The target is a DUF1801 domain-containing protein from Thalassospira. The site considered here spans several helices and their adjoining loops, where nonpolar residues lie among charged ones. The binder is an antibody Fv.

Target sequence: MEVRGWIFELAATDPAIGKITETLKWGEPAWLTPSRSGTTIRADWKSKTAGQIAIYVNCQTDLIDRVRSHFEGILQCEGNRAIILPLDRPLPEGPVKTVLGWALTYHHDKRKR

Starting design: VH: QVQLQQPGAELVKPGASVKLSCKASGYISSNFFAHWVKQRPGRGLEWIGRIYMEFLNIKYNEKFKSKATLTVDKPSSTAYMQLSSLTSEDSAVYYCARFYPFYTISEDYWGQGTTVTVSS VL: QAVVTQESALTTSPGETVTLTCRSSTGAVTRYDLFNWVQEKPDHLFTGLIGGFNVRAPGVPARFSGSLIGNKAALTITGAQTEDEAIYFCALEQGKHRVFGGGTKLTVL

Structure prediction before any mutation:
């Protein structure tokens, strides 16, 4: 549950994120921000038997393109909605936290442009 | 009190190569990125490239892609940069730095720099 | 490759508030950019001040703050001290390359 811990750590340290609501969507964890600050993050823990975890963001955002630009070769991306975290190596904490923080502030940042 | 340790000076001949070292004096997480920066008088700071210590993933400034080669020895927490085919344009102070790529914690380490002098 | 522009020099007095700016030639500076403010003191002493755009490094005095103002990143020193006399660089990564600004020499008289 390191990803969950990082989400709440980010919310506690970055006031732009606001209060996190944790819920289940289709039996898997989802984290929601106040309706105006960020986008929903979902995790697919069912992929653990395949040796990976998937973190999903809204496919209508450009977040995954930005991940490719900054973190190519560090974070594995799937389509325009997911990063893939292989479990056969250490999780890249800094890059993952950065992507989570971007997702949790997505709408706040967009409005400020 | 962790510091990045660099040799103070290197005197080298044109056409040769030099390998610069940057060793952490204590523990620094491998989630830091090791960066290399060139400083010449009156020219500000030029970013050469960085390596992600955990996965050894490298990104170069295109200007330096054929000049510099970045490597890391994770057990010793030492980053290296090799400069090849040295010319007078390579005479500069070269800094290593370690940056955490994450905006809720800012924790940076800088070396004191290695002065490279390329003399005919 | 992007050009990152800073004021070349600024002068302030002890107790005054001064703001340094950092602008990118390729577009606005945003929260999606990797960004740092770094202080250079004599004998090439570099110290990280602000990571991201608003997070102080450990031990950095509270008078230093970072922000985004319009299309620029900003470093504000509220109540400048004589020891703040230094050169201040921003470093910005908006994609493939990290680019340093030219540095702002801050004089505190």
């Amino acid at each position: 549950m390191e990803v969950r811990g990082w989400i709440f750590e980010l919310a506690a340290t970055d006031p732009a994120i606001g209060k996190i609501t944790e819920t289940l969507k289709w039996g898997e964890p989802a984290w929601l921000t106040p309706s105006r600050s960020g986008t929903t993050i979902r995790a697919d823990w069912k992929s653990k038997t395949a040796g990976q975890i998937a973190i999903y963001v809204n496919c209508q955002t450009d977040l995954i393109d930005r991940v490719r630009s900054h973190f190519e070769g560090i974070l594995q991306c799937e389509g325009n909605r997911a990063i893939i975290l292989p479990l056969d190596r250490p999780l890249p904490e800094g890059p993952v936290k950065t992507v989570l923080g971007w997702a949790l502030t997505y709408h706040h940042d967009k409005r400020k442009r | 009190q962790v510091q990045l340790q660099q040799p103070g000076a290197e005197l080298v001949k044109p056409g040769a190569s030099v390998k610069l070292s940057c060793k952490a004096s204590g523990y620094i997480s491998s989630n830091f990125f090791a960066h290399w920066v060139k400083q010449r008088p009156g020219r500000g700071l030029e970013w050469i490239g960085r390596i992600y210590m955990e996965f050894l993933n490298i990104k170069y400034n295109e200007k330096f892609k054929s000049k510099a080669t970045l490597t890391v020895d994770k057990p010793s927490s030492t980053a290296y940069m090799q400069l090849s085919s040295l010319t007078s344009e390579d005479s500069a102070v070269y800094y290593c730095a370690r940056f955490y790529p994450f905006y809720t914690i800012s924790e940076d380490y800088w070396g004191q720099g290695t002065t490279v002098t390329v003399s005919s | 490759q992007a050009v990152v522009t800073q004021e070349s020099a600024l002068t302030t007095s002890p107790g005054e508030t001064v703001t340094l700016t950092c602008r990118s030639s390729t577009g606005a500076v945003t929260r999606y950019d990797l960004f740092n403010w770094v202080q250079e003191k004599p004998d090439h002493l570099f110290t990280g001040l602000i990571g991201g755009f608003n997070v102080r490094a450990p031990g950095v005095p509270a008078r230093f703050s970072g922000s985004l103002i319009g299309n620029k990143a900003a470093l504000t020193i509220t109540g400048a001290q004589t020891e703040d006399e230094a050169i201040y660089f921003c470093a910005l990564e908006q994609g493939k390359h990290r680019v340093f600004g030219g540095g702002t020499k801050l004089t505190v008289l």

All structures and binding effects come from computer modelling, and none has been measured. Numbering is sequential along each chain and follows no antibody scheme. Antibody residues are labelled heavy-chain or light-chain, and unlabelled residues belong to the target. Each variant is compared with the baseline, the best design so far.

The first variant changes heavy-chain Phe55 to Tyr, Phe102 to Tyr and Tyr103 to Pro. Originally, the first rests against target Ile74, Arg89 and Pro92, the second grazes Gly94 and Thr98, and the third hydrogen-bonds to Asp14. The variant ranks higher and becomes the baseline. Heavy-chain Tyr55 keeps its packing and adds hydrogen bonds to Arg89 and the Pro90 backbone. Heavy-chain Tyr102 lies against Leu10, Thr98 and Gly101 and takes over the Asp14 bond, while heavy-chain Pro103 makes no lasting contact. Rings that both pack and hydrogen-bond probably help, although the three effects cannot be separated.

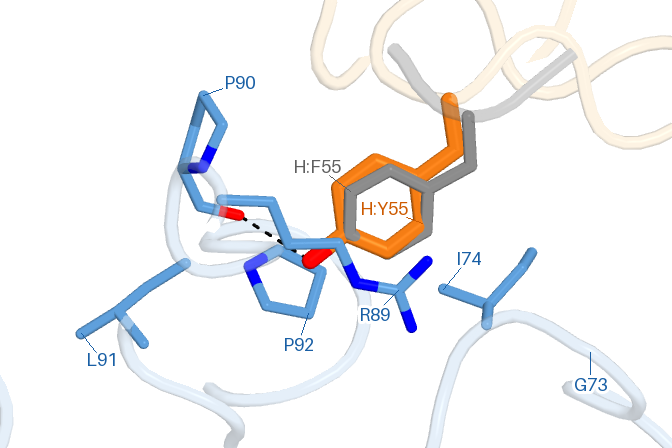
Heavy-chain Phe55 to Tyr near target Ile74, Arg89, Pro90 and Pro92, with the old side chain gray, the new one orange and target residues blue. Only one of the repeated predictions is pictured each time, with dashes for its possible hydrogen bonds; some don't hold up in repeat predictions, and the text doesn't count them.

Next come heavy-chain Tyr52 to Gln and light-chain Tyr32 to Phe. The heavy-chain tyrosine covers target Ile74, Pro92 and Pro95. The light-chain tyrosine contacts Leu63, Arg66, Trp102 and Tyr106 and hydrogen-bonds to Asp109. This is a far poorer predicted binder, and its complex cannot be modelled reliably. Polar glutamine may suit the nonpolar patch badly, but there are no contacts to confirm this.

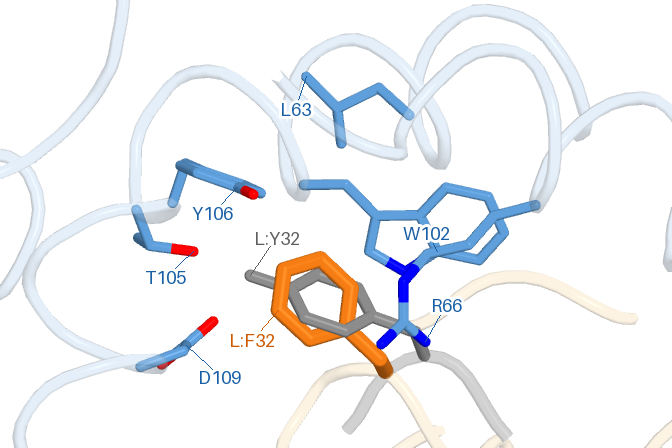
Light-chain Tyr32 to Phe beside target Arg66, Trp102 and Asp109.

Another variant replaces the same tyrosines, heavy-chain Tyr52 to Ile and light-chain Tyr32 to Leu, and adds heavy-chain Tyr100 to Arg at a position touching Gly94. It ranks far lower, again without a dependable binding geometry. Hydrophobic character alone may not substitute for flat rings, though the arginine could also be responsible.

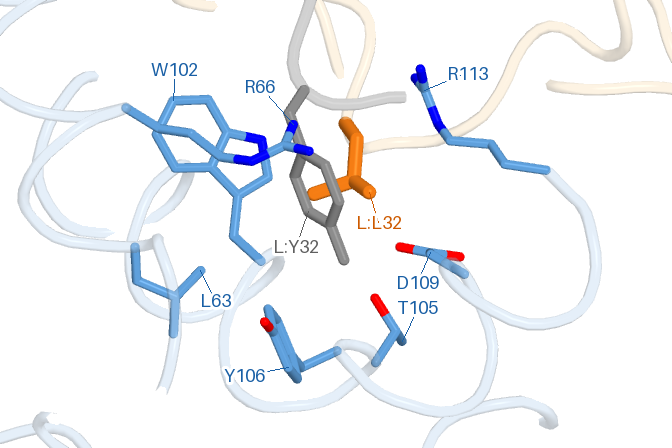
Light-chain Tyr32 to Leu beside target Leu63, Arg66 and Trp102.

The following variant combines heavy-chain Tyr52 to Phe and Thr104 to Phe with light-chain Ala28 to Trp and Tyr32 to Ser. The tyrosines start with the contacts described above, the threonine touches Asp14, and the alanine has no stable partner. The ranking is essentially unchanged, so the baseline stays. Heavy-chain Phe52 preserves the packing on Ile74, Pro92 and Pro95, suggesting that the ring matters more than its hydroxyl. Light-chain Ser32 retains only part of the tyrosine's contacts. Heavy-chain Phe104 on Leu10 and light-chain Trp28 on Arg113 may compensate.

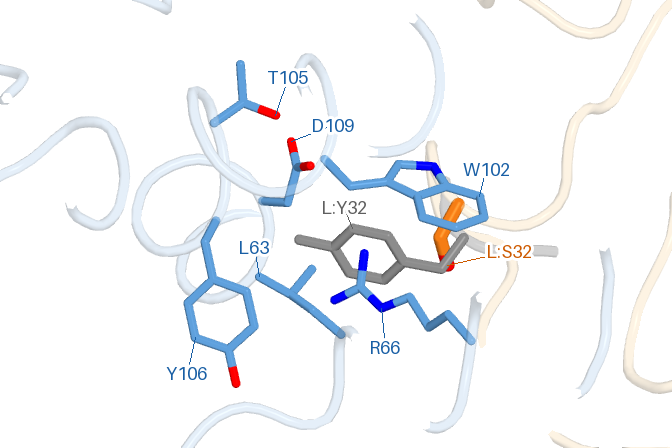
Light-chain Tyr32 to Ser beside target Arg66, Trp102 and Tyr106.

Now consider heavy-chain Glu54 to Asp with light-chain Thr30 to Arg, Arg31 to Ser and Tyr32 to Phe. The first two positions have little or no target contact, whereas light-chain Arg31 forms salt bridges with Asp14 and Asp109, and the neighbouring tyrosine also bonds to Asp109. These mutations are expected to reduce affinity sharply. Light-chain Ser31 hydrogen-bonds to Asp109, but the salt bridges disappear, and light-chain Phe32 loses Leu63, Tyr106 and Asp109 while reaching Arg113. Weaker pairing with the target's acidic residues is a plausible cause.

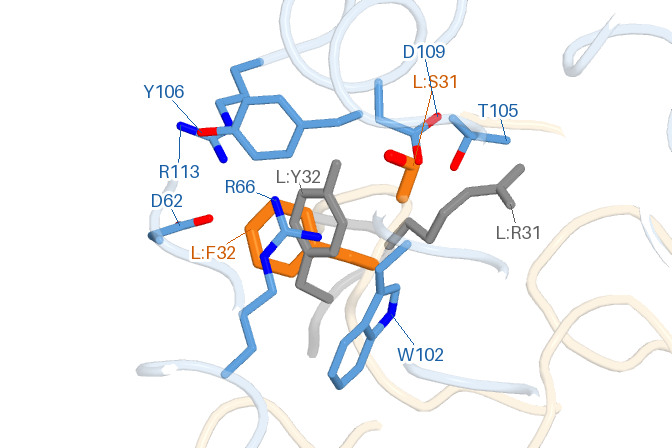
Light-chain Tyr32 to Phe and Arg31 to Ser near target Trp102, Asp109 and Arg113.

Heavy-chain Tyr55 to Asp and Tyr102 to Leu replace the ring lying on Ile74, Arg89 and Pro92 and the ring lying on Leu10, Thr98 and Gly101. The result is a much poorer predicted binder. The new aspartate only brushes Gly73 and Ile74, forming no salt bridge with Arg89. The leucine meets Lys97 and bonds to Thr98 through its backbone, but gives up Leu10 and Asp14. Smaller side chains apparently leave these surfaces poorly covered.

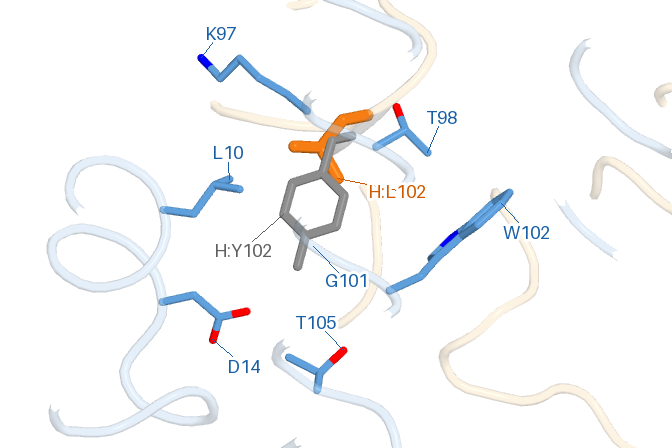
Heavy-chain Tyr102 to Leu among target Leu10, Asp14, Lys97 and Thr98.

The next variant carries heavy-chain Asn31 to Asp and Asn57 to Val, plus light-chain Tyr32 to Arg and Lys96 to Ser. The first asparagine bonds to the backbone of Glu93 and Gly94, and the second to that of Glu72. The tyrosine sits against Arg66 and Trp102, and the lysine has no regular partner. This is a better predicted binder, and all four mutations carry forward.

Light-chain Arg32 forms a salt bridge with Asp62, despite lying near positive Arg66, and light-chain Ser96 pairs backbone to backbone with Ser69. Heavy-chain Val57 rests on Gly73 and Ile74, heavy-chain Asp31 keeps the Gly94 bond, and unchanged heavy-chain Lys59 gains a salt bridge with Glu72. The added charge pairs may outweigh the lost aromatic packing.

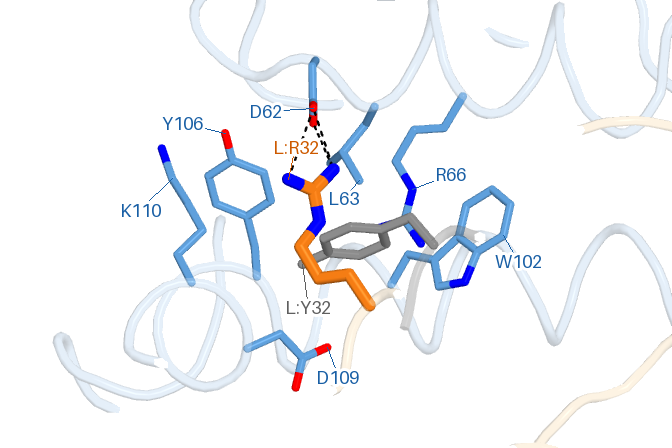
Light-chain Tyr32 to Arg near target Asp62, Arg66 and Asp109.

On this baseline, heavy-chain Pro101 to Tyr accompanies light-chain Arg31 to Thr and Arg32 to Trp. The proline touches Gly94 and Pro95, and the arginines pair with Asp109 and Asp62, respectively. The variant ranks lower. Heavy-chain Tyr101 contacts Phe71, light-chain Trp32 packs broadly, and both new light-chain residues hydrogen-bond to Asp109. These neutral contacts seem insufficient to replace the salt bridges.

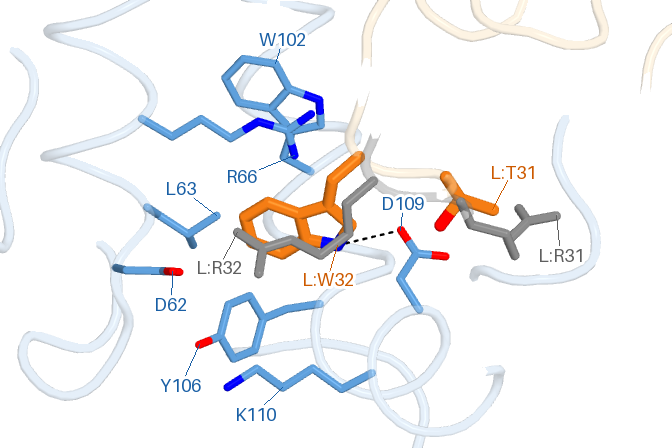
Light-chain Arg32 to Trp and Arg31 to Thr near target Asp62, Tyr106 and Asp109.

Heavy-chain Ser30 to Thr and Met53 to Ile alter residues without persistent target contacts, while light-chain Ser96 to Thr alters the partner of Ser69. Predicted binding is about the same, and the mutations are not kept. Light-chain Thr96 retains the Ser69 bond and also touches His70. A bond between backbones can reasonably be expected to tolerate such a modest side-chain change.

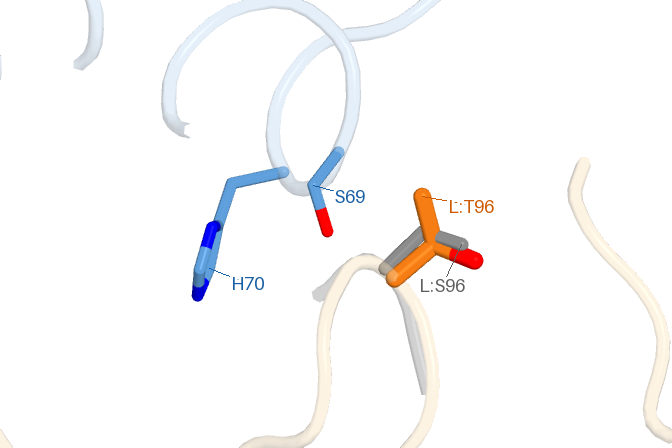
Light-chain Ser96 to Thr beside target Ser69 and His70.

A further variant joins heavy-chain Phe33 to Val, Tyr52 to Phe and Tyr100 to Leu with light-chain Leu34 to Met. In that order, the old residues contact Phe71 and Ile74, cover the patch around Pro92, touch Gly94 and skim His70. It ranks far lower and has no trustworthy placement on the target. Because heavy-chain Phe52 is tolerated in an earlier combination, suspicion falls on the other changes, particularly the loss of two rings.

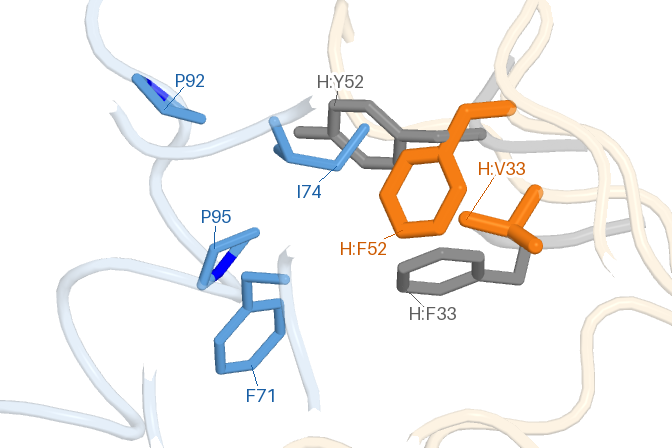
Heavy-chain Tyr52 to Phe and Phe33 to Val near target Phe71, Ile74, Pro92 and Pro95.

Heavy-chain Pro101 to Ala is then paired with heavy-chain Thr104 to Tyr. The proline lies against Gly94 and Pro95 and bonds through its backbone to Thr98, while the threonine now lacks a consistent contact. The pair is expected to enhance affinity and enters the baseline. Heavy-chain Ala101 preserves the proline's contacts, heavy-chain Tyr104 hydrogen-bonds to Trp102, and heavy-chain Tyr102 gains Gly94. The tyrosine's longer reach, a less constrained loop, or both could explain the gain.

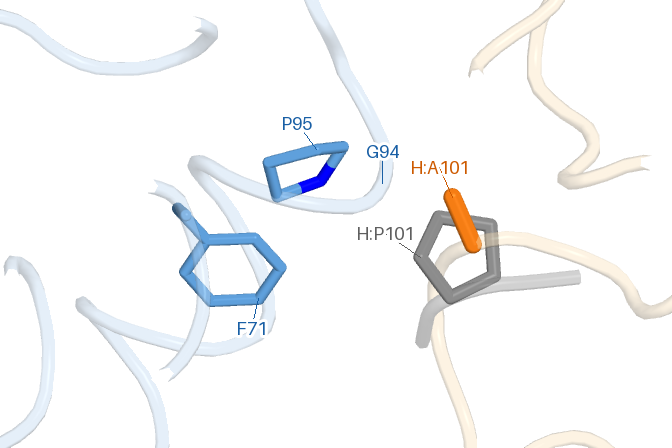
Heavy-chain Pro101 to Ala beside target Phe71, Gly94 and Pro95.

Next, heavy-chain Asp31 to Trp, Tyr55 to Phe and Tyr102 to Glu come with light-chain Arg31 to Val. The first two old residues bond to the backbones of Gly94 and Pro90, the third spans Leu10, Gly94, Lys97 and Thr98, and the arginine engages His108 and Asp109. This is a far poorer predicted binder. Heavy-chain Trp31 and Phe55 still pack but lose their hydrogen bonds, and the glutamate and valine hardly reach the target. Losses in several places probably add up.

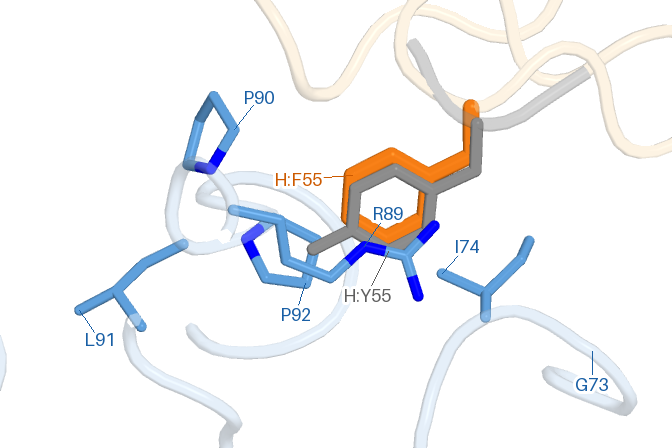
Heavy-chain Tyr55 to Phe near target Ile74, Arg89, Pro90 and Pro92.

Heavy-chain Tyr52 to Trp and Tyr102 to Trp enlarge the rings facing the Ile74 patch and the surface around Thr98. The variant ranks much lower, and no reliable complex emerges. The bulkier rings may not fit, although no contacts are available to show which is at fault.

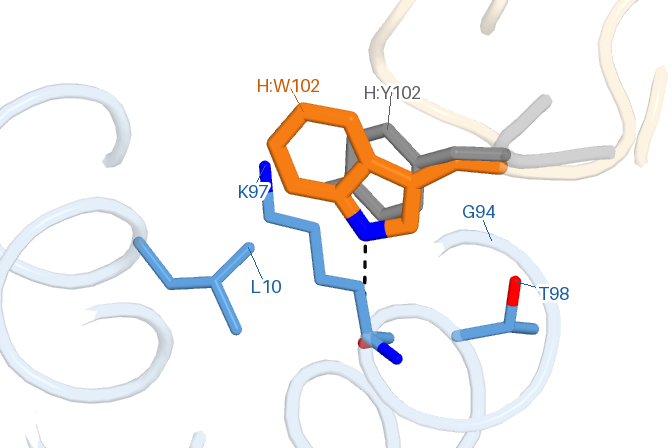
Heavy-chain Tyr102 to Trp among target Leu10, Gly94, Lys97 and Thr98.

Another combination is heavy-chain Arg50 to Ser and Tyr52 to Val with light-chain Arg31 to Leu and Gly95 to Thr. Beforehand, these residues respectively bond to the His70 backbone, cover the Ile74 patch, pair with Asp109, and lightly touch Ser69 and His70. The mutations are expected to reduce affinity greatly, and the binding geometry is uncertain. Removing a packing ring together with both arginines is a likely explanation.

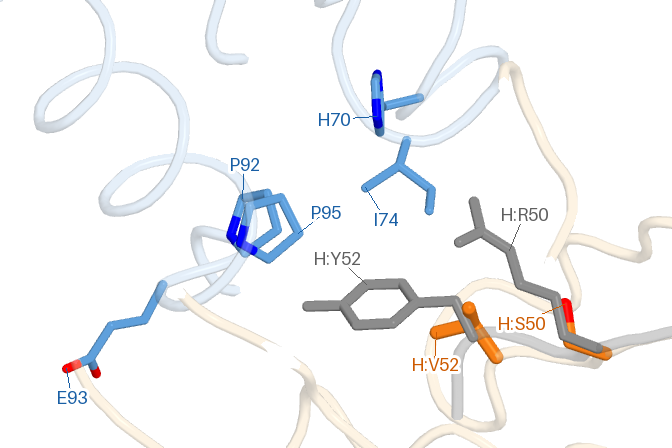
Heavy-chain Tyr52 to Val and Arg50 to Ser, superimposed on the baseline's pose, near target His70, Ile74 and Pro95.

The best design overall is the baseline that acquires heavy-chain Ala101 and Tyr104. It also carries heavy-chain Asp31, Tyr55, Val57, Tyr102 and Pro103, and light-chain Arg32 and Ser96. It is a far better predicted binder than the starting design, with a confidently modelled interface.

Final design: VH: QVQLQQPGAELVKPGASVKLSCKASGYISSDFFAHWVKQRPGRGLEWIGRIYMEYLVIKYNEKFKSKATLTVDKPSSTAYMQLSSLTSEDSAVYYCARFYAYPYISEDYWGQGTTVTVSS VL: QAVVTQESALTTSPGETVTLTCRSSTGAVTRRDLFNWVQEKPDHLFTGLIGGFNVRAPGVPARFSGSLIGNKAALTITGAQTEDEAIYFCALEQGSHRVFGGGTKLTVL

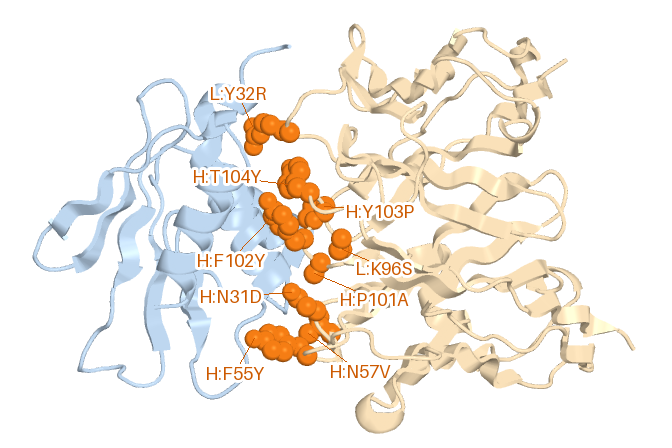
The final complex, with the target pale blue, the binder pale orange and side chains that differ from the start as orange spheres.

For this target, the predictions favor an aromatic heavy-chain surface. Heavy-chain Phe33, Tyr52 and Tyr55 cover the patch formed by target Phe71, Ile74, Pro92 and Pro95, with heavy-chain Tyr55 also bonding to the Pro90 backbone. Heavy-chain Tyr102 spans Leu10 and Thr98, supported by a small residue at heavy-chain position 101 and a tyrosine at heavy-chain position 104 that reaches target Trp102.

Around these rings, the predictions favor positive side chains facing acidic ones: light-chain Arg31 with Asp109, light-chain Arg32 with Asp62, and heavy-chain Lys59 with Glu72. Heavy-chain Arg50 and light-chain Ser96 add hydrogen bonds to the target backbone. The changes to avoid appear to be nonaromatic residues or tryptophan at heavy-chain positions 52 and 102, aspartate at heavy-chain position 55, and loss of the charge at light-chain position 31. Since every variant combines mutations, each of these preferences remains an inference.